User: What is the target, and where is its site?

Model: It is the bacterial chromosome partition protein Smc, possibly just one domain. The site is a helical surface mixing hydrophobic and charged side chains.

User: Here is the target: MAEQARVLSVEVLEELRAALVLFKQEAAAALSSVALIIERVHVWLDQQERYWKQEIRKREQAVSEARLELQRRKLMQVLDRPPDTTEQEKALRRAQARLEEAERKLRAVKAWIVQWPRAVNEYRPSGQRLADFLEIEMPKLLAWMQGRIEALEAYLATQPPPSATPPASPPAECSSPPADLPS

And the starting minibinder: DEEEEEERKELKKRLKKKKEELEKNYSGEEARFGIKLIEAMEIFLEAPPYNSELFKSAKRVFELLVKALQ

The two are predicted to dock like this:
Amino acid sequence: MAEQARVLSVEVLEELRAALVLFKQEAAAALSSVALIIERVHVWLDQQERYWKQEIRKREQAVSEARLELQRRKLMQVLDRPPDTTEQEKALRRAQARLEEAERKLRAVKAWIVQWPRAVNEYRPSGQRLADFLEIEMPKLLAWMQGRIEALEAYLATQPPPSATPPASPPAECSSPPADLPS
Amino acid sequence: DEEEEEERKELKKRLKKKKEELEKNYSGEEARFGIKLIEAMEIFLEAPPYNSELFKSAKRVFELLVKALQ
């Protein structure tokens, strides 16, 4: 019935308003958390770039040392007999592979240093729209809902008492004060 | 994870459908506030990173909004 639907709407509006207050709190916390993550990732990427640059220098030195050892072994041949350089060649290939790994890591980090600010810039308008809604529109919505709740409560409190003369409403509707005048 | 991603996609679909219903069937102030709330929820569902408490809160807000506008 229309009056029972309005009573249900008051209770649902109260629950909705409470849920919106909680949502506002959680959304504000999430926005703050994203701001911290943005800064933390930026710092981490800078740290990773420095780390892998240093690793490349170390691994370049290891490749250079392995090449010198291979060359030294080649010079130690005895009278036209070819030297056995198998272990030195393996060591050089391993050092080269480790250098290539470090170079791949640095390229990936450098790509992210470029891509991360772009992703942040794509996010910021959406985050700002949510922040603006929470700061500007949400208080208006909450105030409007409170006014609607108070108006409905005032309307229900001013419903006429059931009259001795009007036709009786169905028993289920008598628990909600309908248009009948209260005694 | 992928199950929560499916729930998020389903909620996005329900938000869009309800928004279209409000735009078509209502023209009052209640409908405009409902549409504005739905638009805010769509914005937050696009915002990374995932926050399961915020998603649960948004889902509850949507269910109550639907109930309030019956």

How is the binder judged?

Model: All structures and outcomes are computed from modelled interfaces, not measured. The start has no reliable docking position, and each mutant is compared with the running best.

User: What do p.Phe33Tyr and p.Glu53Lys do?

Model: The mutant is predicted to bind more tightly and becomes the running best. Tyr33 lies against target Lys140, Leu141 and Trp144, while Lys53 forms a salt bridge with target Glu26. The charge reversal plausibly helps, but neither mutation is isolated.

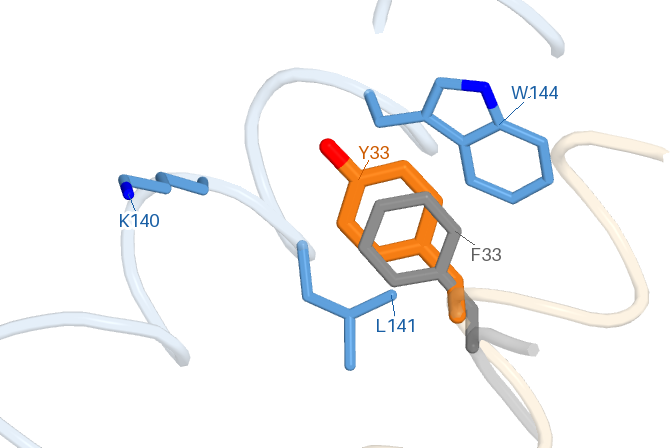
p.Phe33Tyr beside target Lys140, Leu141 and Trp144, with the old side chain gray, the new orange and the target blue. Here and below, any dashes link polar atoms that lie close in one sampled model; some don't hold up in repeat predictions, and the text doesn't count them.

User: What about p.Lys36His, p.Leu37Ile, p.Leu64Val and p.Ala68Gly?

Model: This mutant is predicted to bind far more weakly, with no dependable placement. Previously, Lys36 pairs with target Glu137, Leu37 touches target Leu20 and Phe133, and Leu64 touches target Glu15 and Leu16. Losing charge and reach may matter, as may glycine loosening a helix.

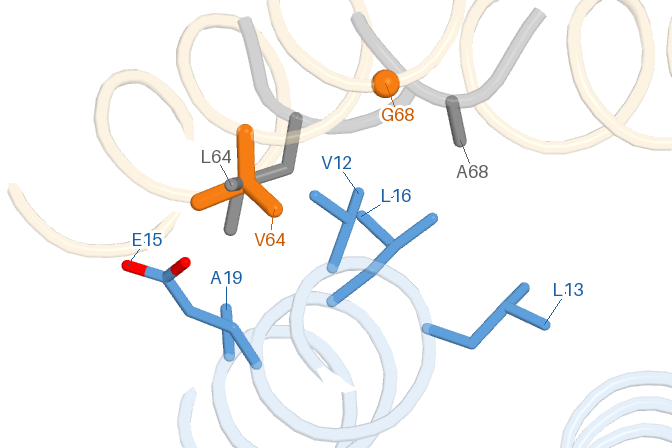
p.Leu64Val and p.Ala68Gly near target Val12, Leu13, Glu15 and Leu16.

User: And p.Gln70Phe?

Model: It is predicted to bind more weakly. Neither side chain at the binder's tail keeps a steady hold on the target, so contacts don't explain this.

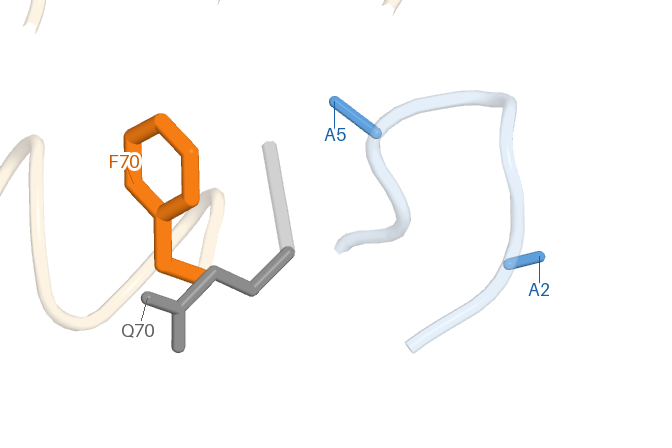
p.Gln70Phe near target Ala2 and Ala5.

User: How does p.Gly34Ala fare?

Model: Tighter binding is predicted, and it is carried forward. Neither residue makes lasting target contact. Alanine favors helices more than glycine does, so it may steady the binder's second helix.

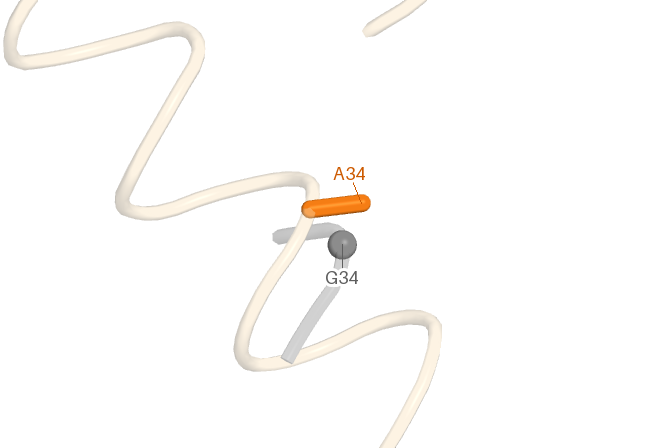
p.Gly34Ala, with no target residue close enough to draw.

User: What happens with p.Leu54Asn?

Model: The mutant is predicted to bind much more weakly. Leu54, in the third helix, covers target Phe23, Glu26 and Ala27, whereas polar Asn54 only grazes Glu26. Lost packing probably costs it in this pose.

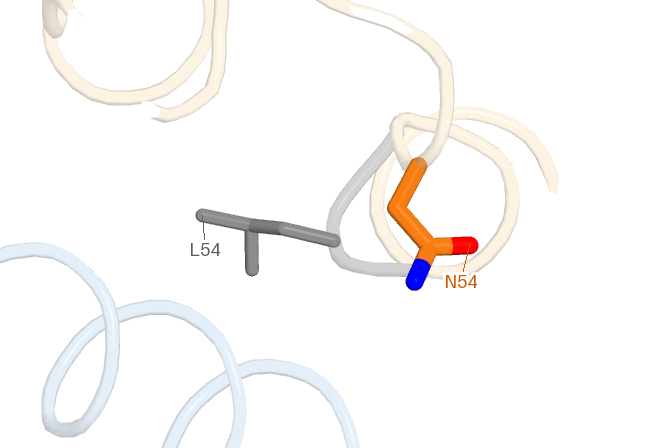
p.Leu54Asn, with the old binder laid onto the new pose and no target residue near enough to draw.

User: What of p.Glu30Phe, p.Pro49Trp and p.Ala68Val?

Model: Together they are predicted to bind more weakly. All three reach more hydrophobic surface, with Trp49 adding target Leu31, Val34 and Tyr123. However, Glu30's salt bridge to target Arg148 goes, and binder Met41 and Phe44 lose packing, which may outweigh the gains.

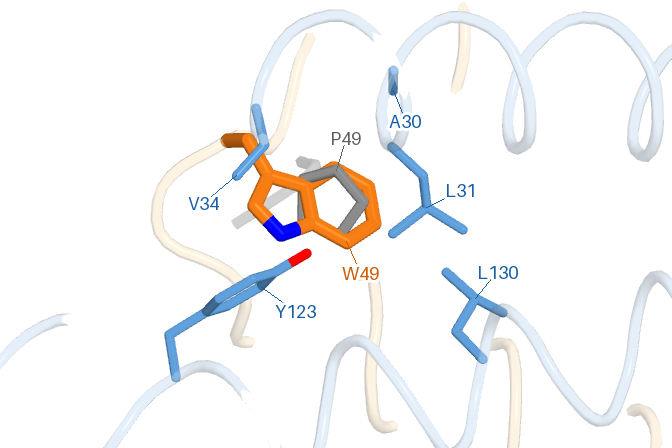
p.Pro49Trp among target Ala30, Leu31, Val34, Tyr123 and Leu130.

User: And p.Tyr26Lys with p.Phe44Asn?

Model: Weaker binding is predicted. Binder position 26 has no steady target contact either way. Phe44 spans target Phe23, Ala27 and Leu130, while Asn44 keeps only Phe23, a possible cause.

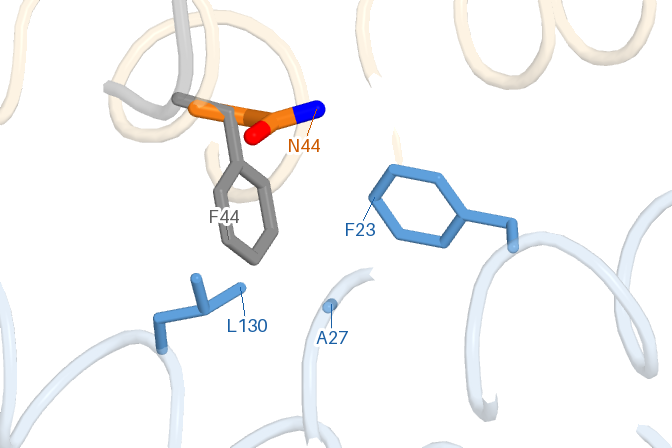
p.Phe44Asn beside target Phe23, Ala27 and Leu130.

User: What about p.Phe44Asn, p.Pro48Ala and p.Leu54Asn together?

Model: This mutant is predicted to bind more tightly and becomes the running best. The binder shifts: Asn44 touches target Phe23 and Leu130, Asn54 moves to target Ala30, and position 48 leaves target Val34 and Tyr123. Binder Glu46 gains polar bonds to target Ser126 and Arg129. Both asparagines appear in weaker mutants earlier, so their effect seems to depend on pose and neighbors.

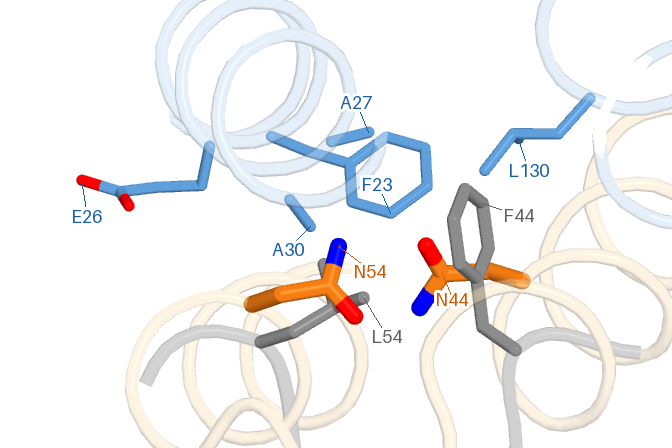
p.Leu54Asn and p.Phe44Asn near target Phe23, Glu26, Ala27, Ala30 and Leu130.

User: How about p.Ala68Ile?

Model: It is predicted to bind more weakly. Ala68 only brushes target Val12, Leu13 and Leu16, while Ile68 rests against them, so the added contact doesn't explain the result.

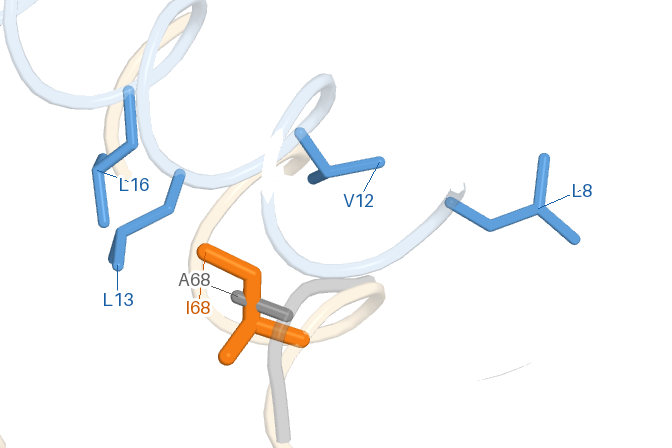
p.Ala68Ile near target Val12, Leu13 and Leu16.

User: And p.Tyr33Phe?

Model: It is predicted to bind about as tightly, so Tyr33 stays. Both rings meet target Leu141 and Trp144, with phenylalanine adding Met145. The hydroxyl appears dispensable.

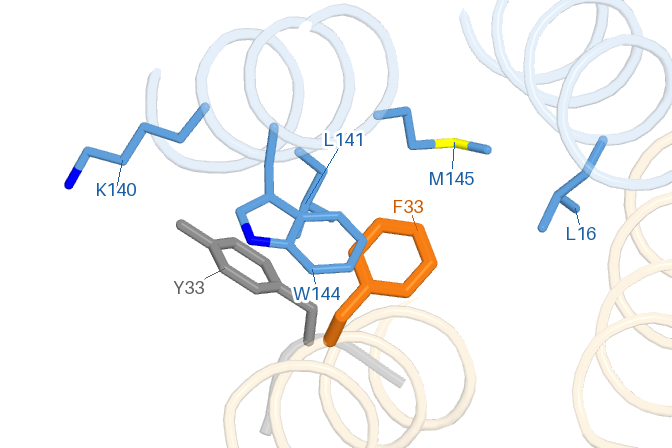
p.Tyr33Phe beside target Leu141, Trp144 and Met145.

User: What do p.Glu30Lys, p.Ala58Asp, p.Arg60Gln and p.Leu64Tyr do?

Model: The mutant is predicted to bind far more weakly and has no trustworthy pose. Lys30 could repel target Arg148, Glu30's partner, and Asp58 puts charge where alanine meets target Phe23. Arg60 and Leu64 also give up their contacts around target Glu15. The blame cannot be divided.

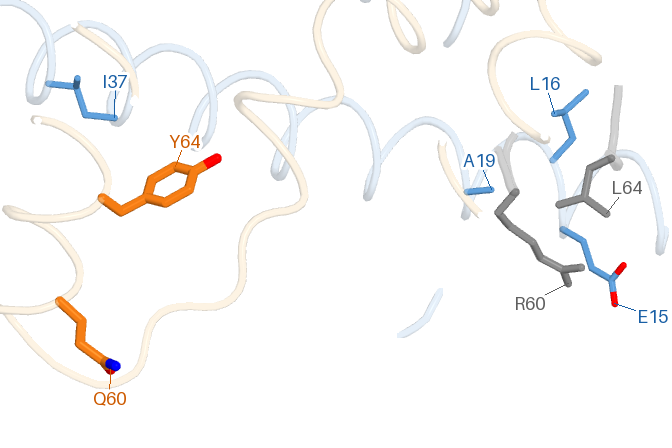
p.Leu64Tyr and p.Arg60Gln laid onto the earlier pose, near target Glu15, Leu16 and Ala19.

User: What about p.Glu29Met and p.Asn54Met?

Model: Much weaker binding is predicted. Met54 adds packing on target Phe23, Glu26 and Ala27, but Met29 loses Glu29's hydrogen bond and packing with target Trp144. That loss may contribute.

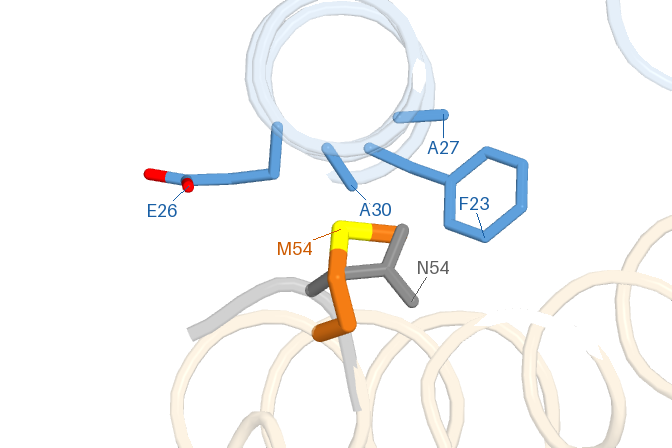
p.Asn54Met beside target Phe23, Glu26, Ala27 and Ala30.

User: And p.Glu30Thr with p.Asn54Lys?

Model: The pair is predicted to bind much more weakly. Thr30 keeps target Trp144 but loses the bridge to Arg148, and Lys54 only skims target Glu26 and Ala30. Binder Glu46 also loses its polar bonds, suggesting a wider disturbance.

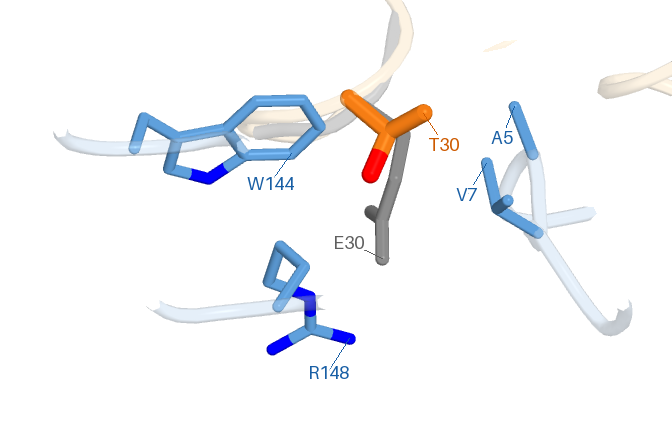
p.Glu30Thr near target Trp144 and Arg148.

User: How do p.Tyr26Lys, p.Met41Leu, p.Ala47Ile and p.Ser57Glu fare?

Model: This mutant is predicted to bind more tightly, and all four are carried forward. Leu41 gains target Phe23. Ile47 trades alanine's backbone hydrogen bond and packing on target Ser126 and Leu130 for packing on target Ala30, Leu31 and Tyr123. Position 57 exchanges target Phe23 for Leu22, keeping Glu26, while Lys26 makes no steady contact. Better hydrophobic fit is plausible, though no mutation is isolated.

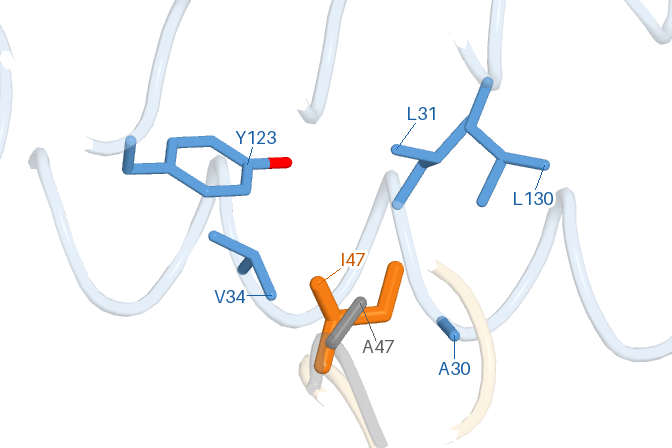
p.Ala47Ile near target Ala30, Leu31 and Tyr123, with the old binder laid onto the new pose.

User: What of p.Glu29Asp, p.Asn44Leu and p.Leu64Phe?

Model: They are predicted to bind more weakly. The shorter Asp29 loses the hydrogen bond to target Trp144, which may matter. Leu44 adds target Ala27 and Phe64 keeps leucine's partners, but binder Ile47 and Glu57 lose packing.

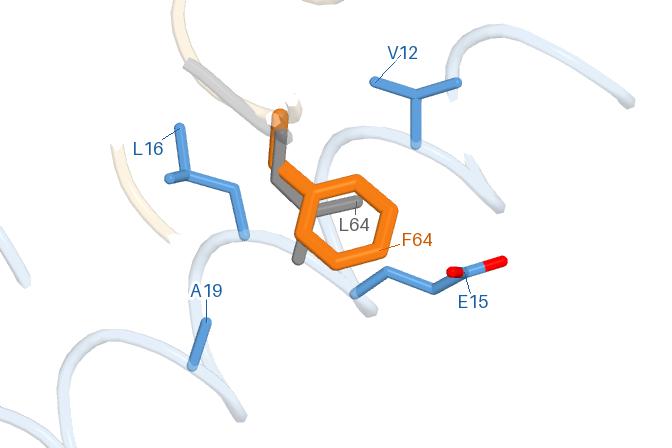
p.Leu64Phe near target Val12, Glu15, Leu16 and Ala19.

User: And p.Glu30Leu?

Model: Predicted binding is essentially unchanged, so Glu30 stays. Both side chains lie against target Trp144. Glu30 has no bridge to target Arg148 in this design, which may make its charge expendable.

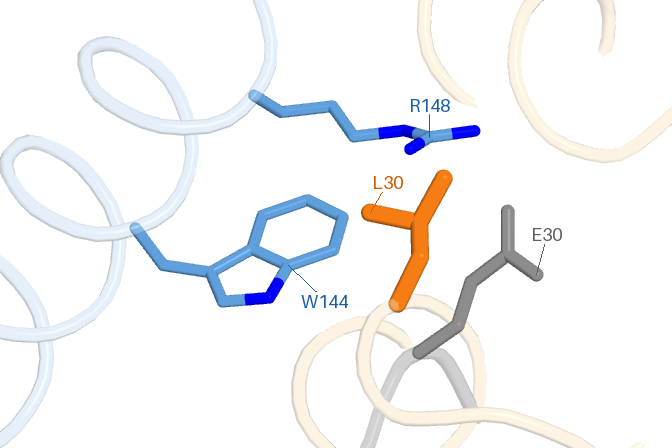
p.Glu30Leu beside target Trp144 and Arg148.

User: What about p.Glu30Leu, p.Asn44His, p.Ala48Tyr and p.Leu64Tyr?

Model: The mutant is predicted to bind far more weakly. Leu30 keeps target Trp144 and is neutral alone, pointing toward the other mutations. His44 adds target Ala27, Tyr48 hydrogen-bonds to the target backbone at Ala30 and Leu31, and Tyr64 adds target Ala19. Yet binder Glu29 loses its hydrogen bond and Ile47 loses packing, so the rings may displace useful contacts.

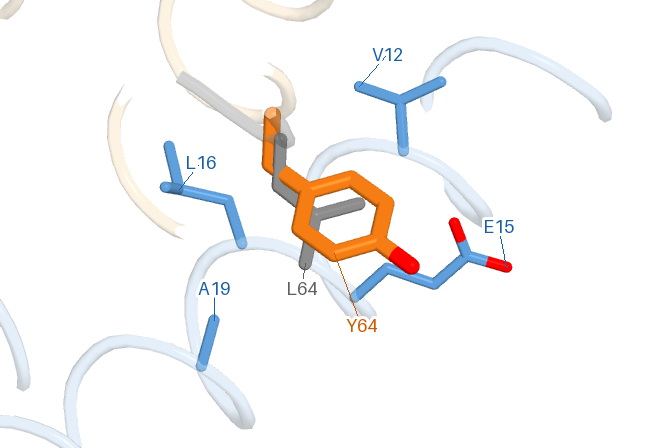
p.Leu64Tyr near target Val12, Glu15, Leu16 and Ala19.

User: Which design is best overall?

Model: It carries p.Tyr26Lys, p.Phe33Tyr, p.Gly34Ala, p.Met41Leu, p.Phe44Asn, p.Ala47Ile, p.Pro48Ala, p.Glu53Lys, p.Leu54Asn and p.Ser57Glu. It is predicted to bind far more tightly than the start, with a confidently modelled interface.

Its sequence is: DEEEEEERKELKKRLKKKKEELEKNKSGEEARYAIKLIEALEINLEIAPYNSKNFKEAKRVFELLVKALQ

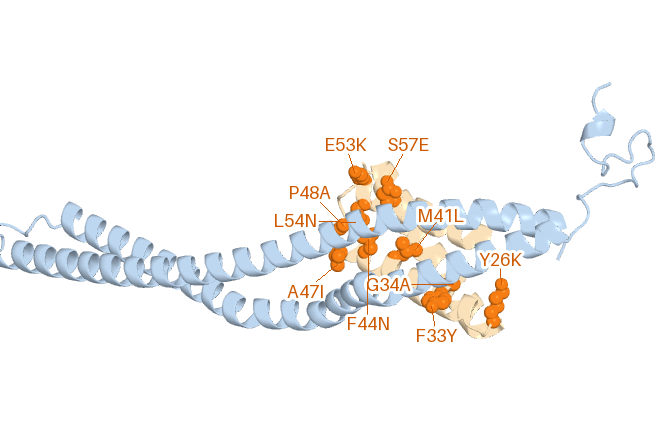
The final complex, with the target pale blue, the binder pale orange and changed side chains as orange spheres.

User: What does this target want from a binder?

Model: The predictions favor two helices laying hydrophobic side chains along the site. That means an aromatic ring at binder position 33 against target Leu141 and Trp144, and aliphatic residues elsewhere: Leu37 on target Leu20 and Phe133, Leu41, Ala58 and Val61 around target Phe23, Ile47 on target Leu31 and Tyr123, and Leu64 on target Leu16.

The favored polar contacts are binder Glu29 to target Trp144, Lys53 to target Glu26 and Arg60 to target Glu15. Binder position 30 accepts glutamate or leucine, 34 prefers alanine to glycine, and the asparagines at 44 and 54 suit the shifted pose in combination with Ala48.

The predictions discourage extra bulk at binder positions 68 and 70. Mutants that replace Glu29 or put rings at 64 also fare worse, though always alongside other mutations. Added contact is best avoided when it costs the contacts already in place.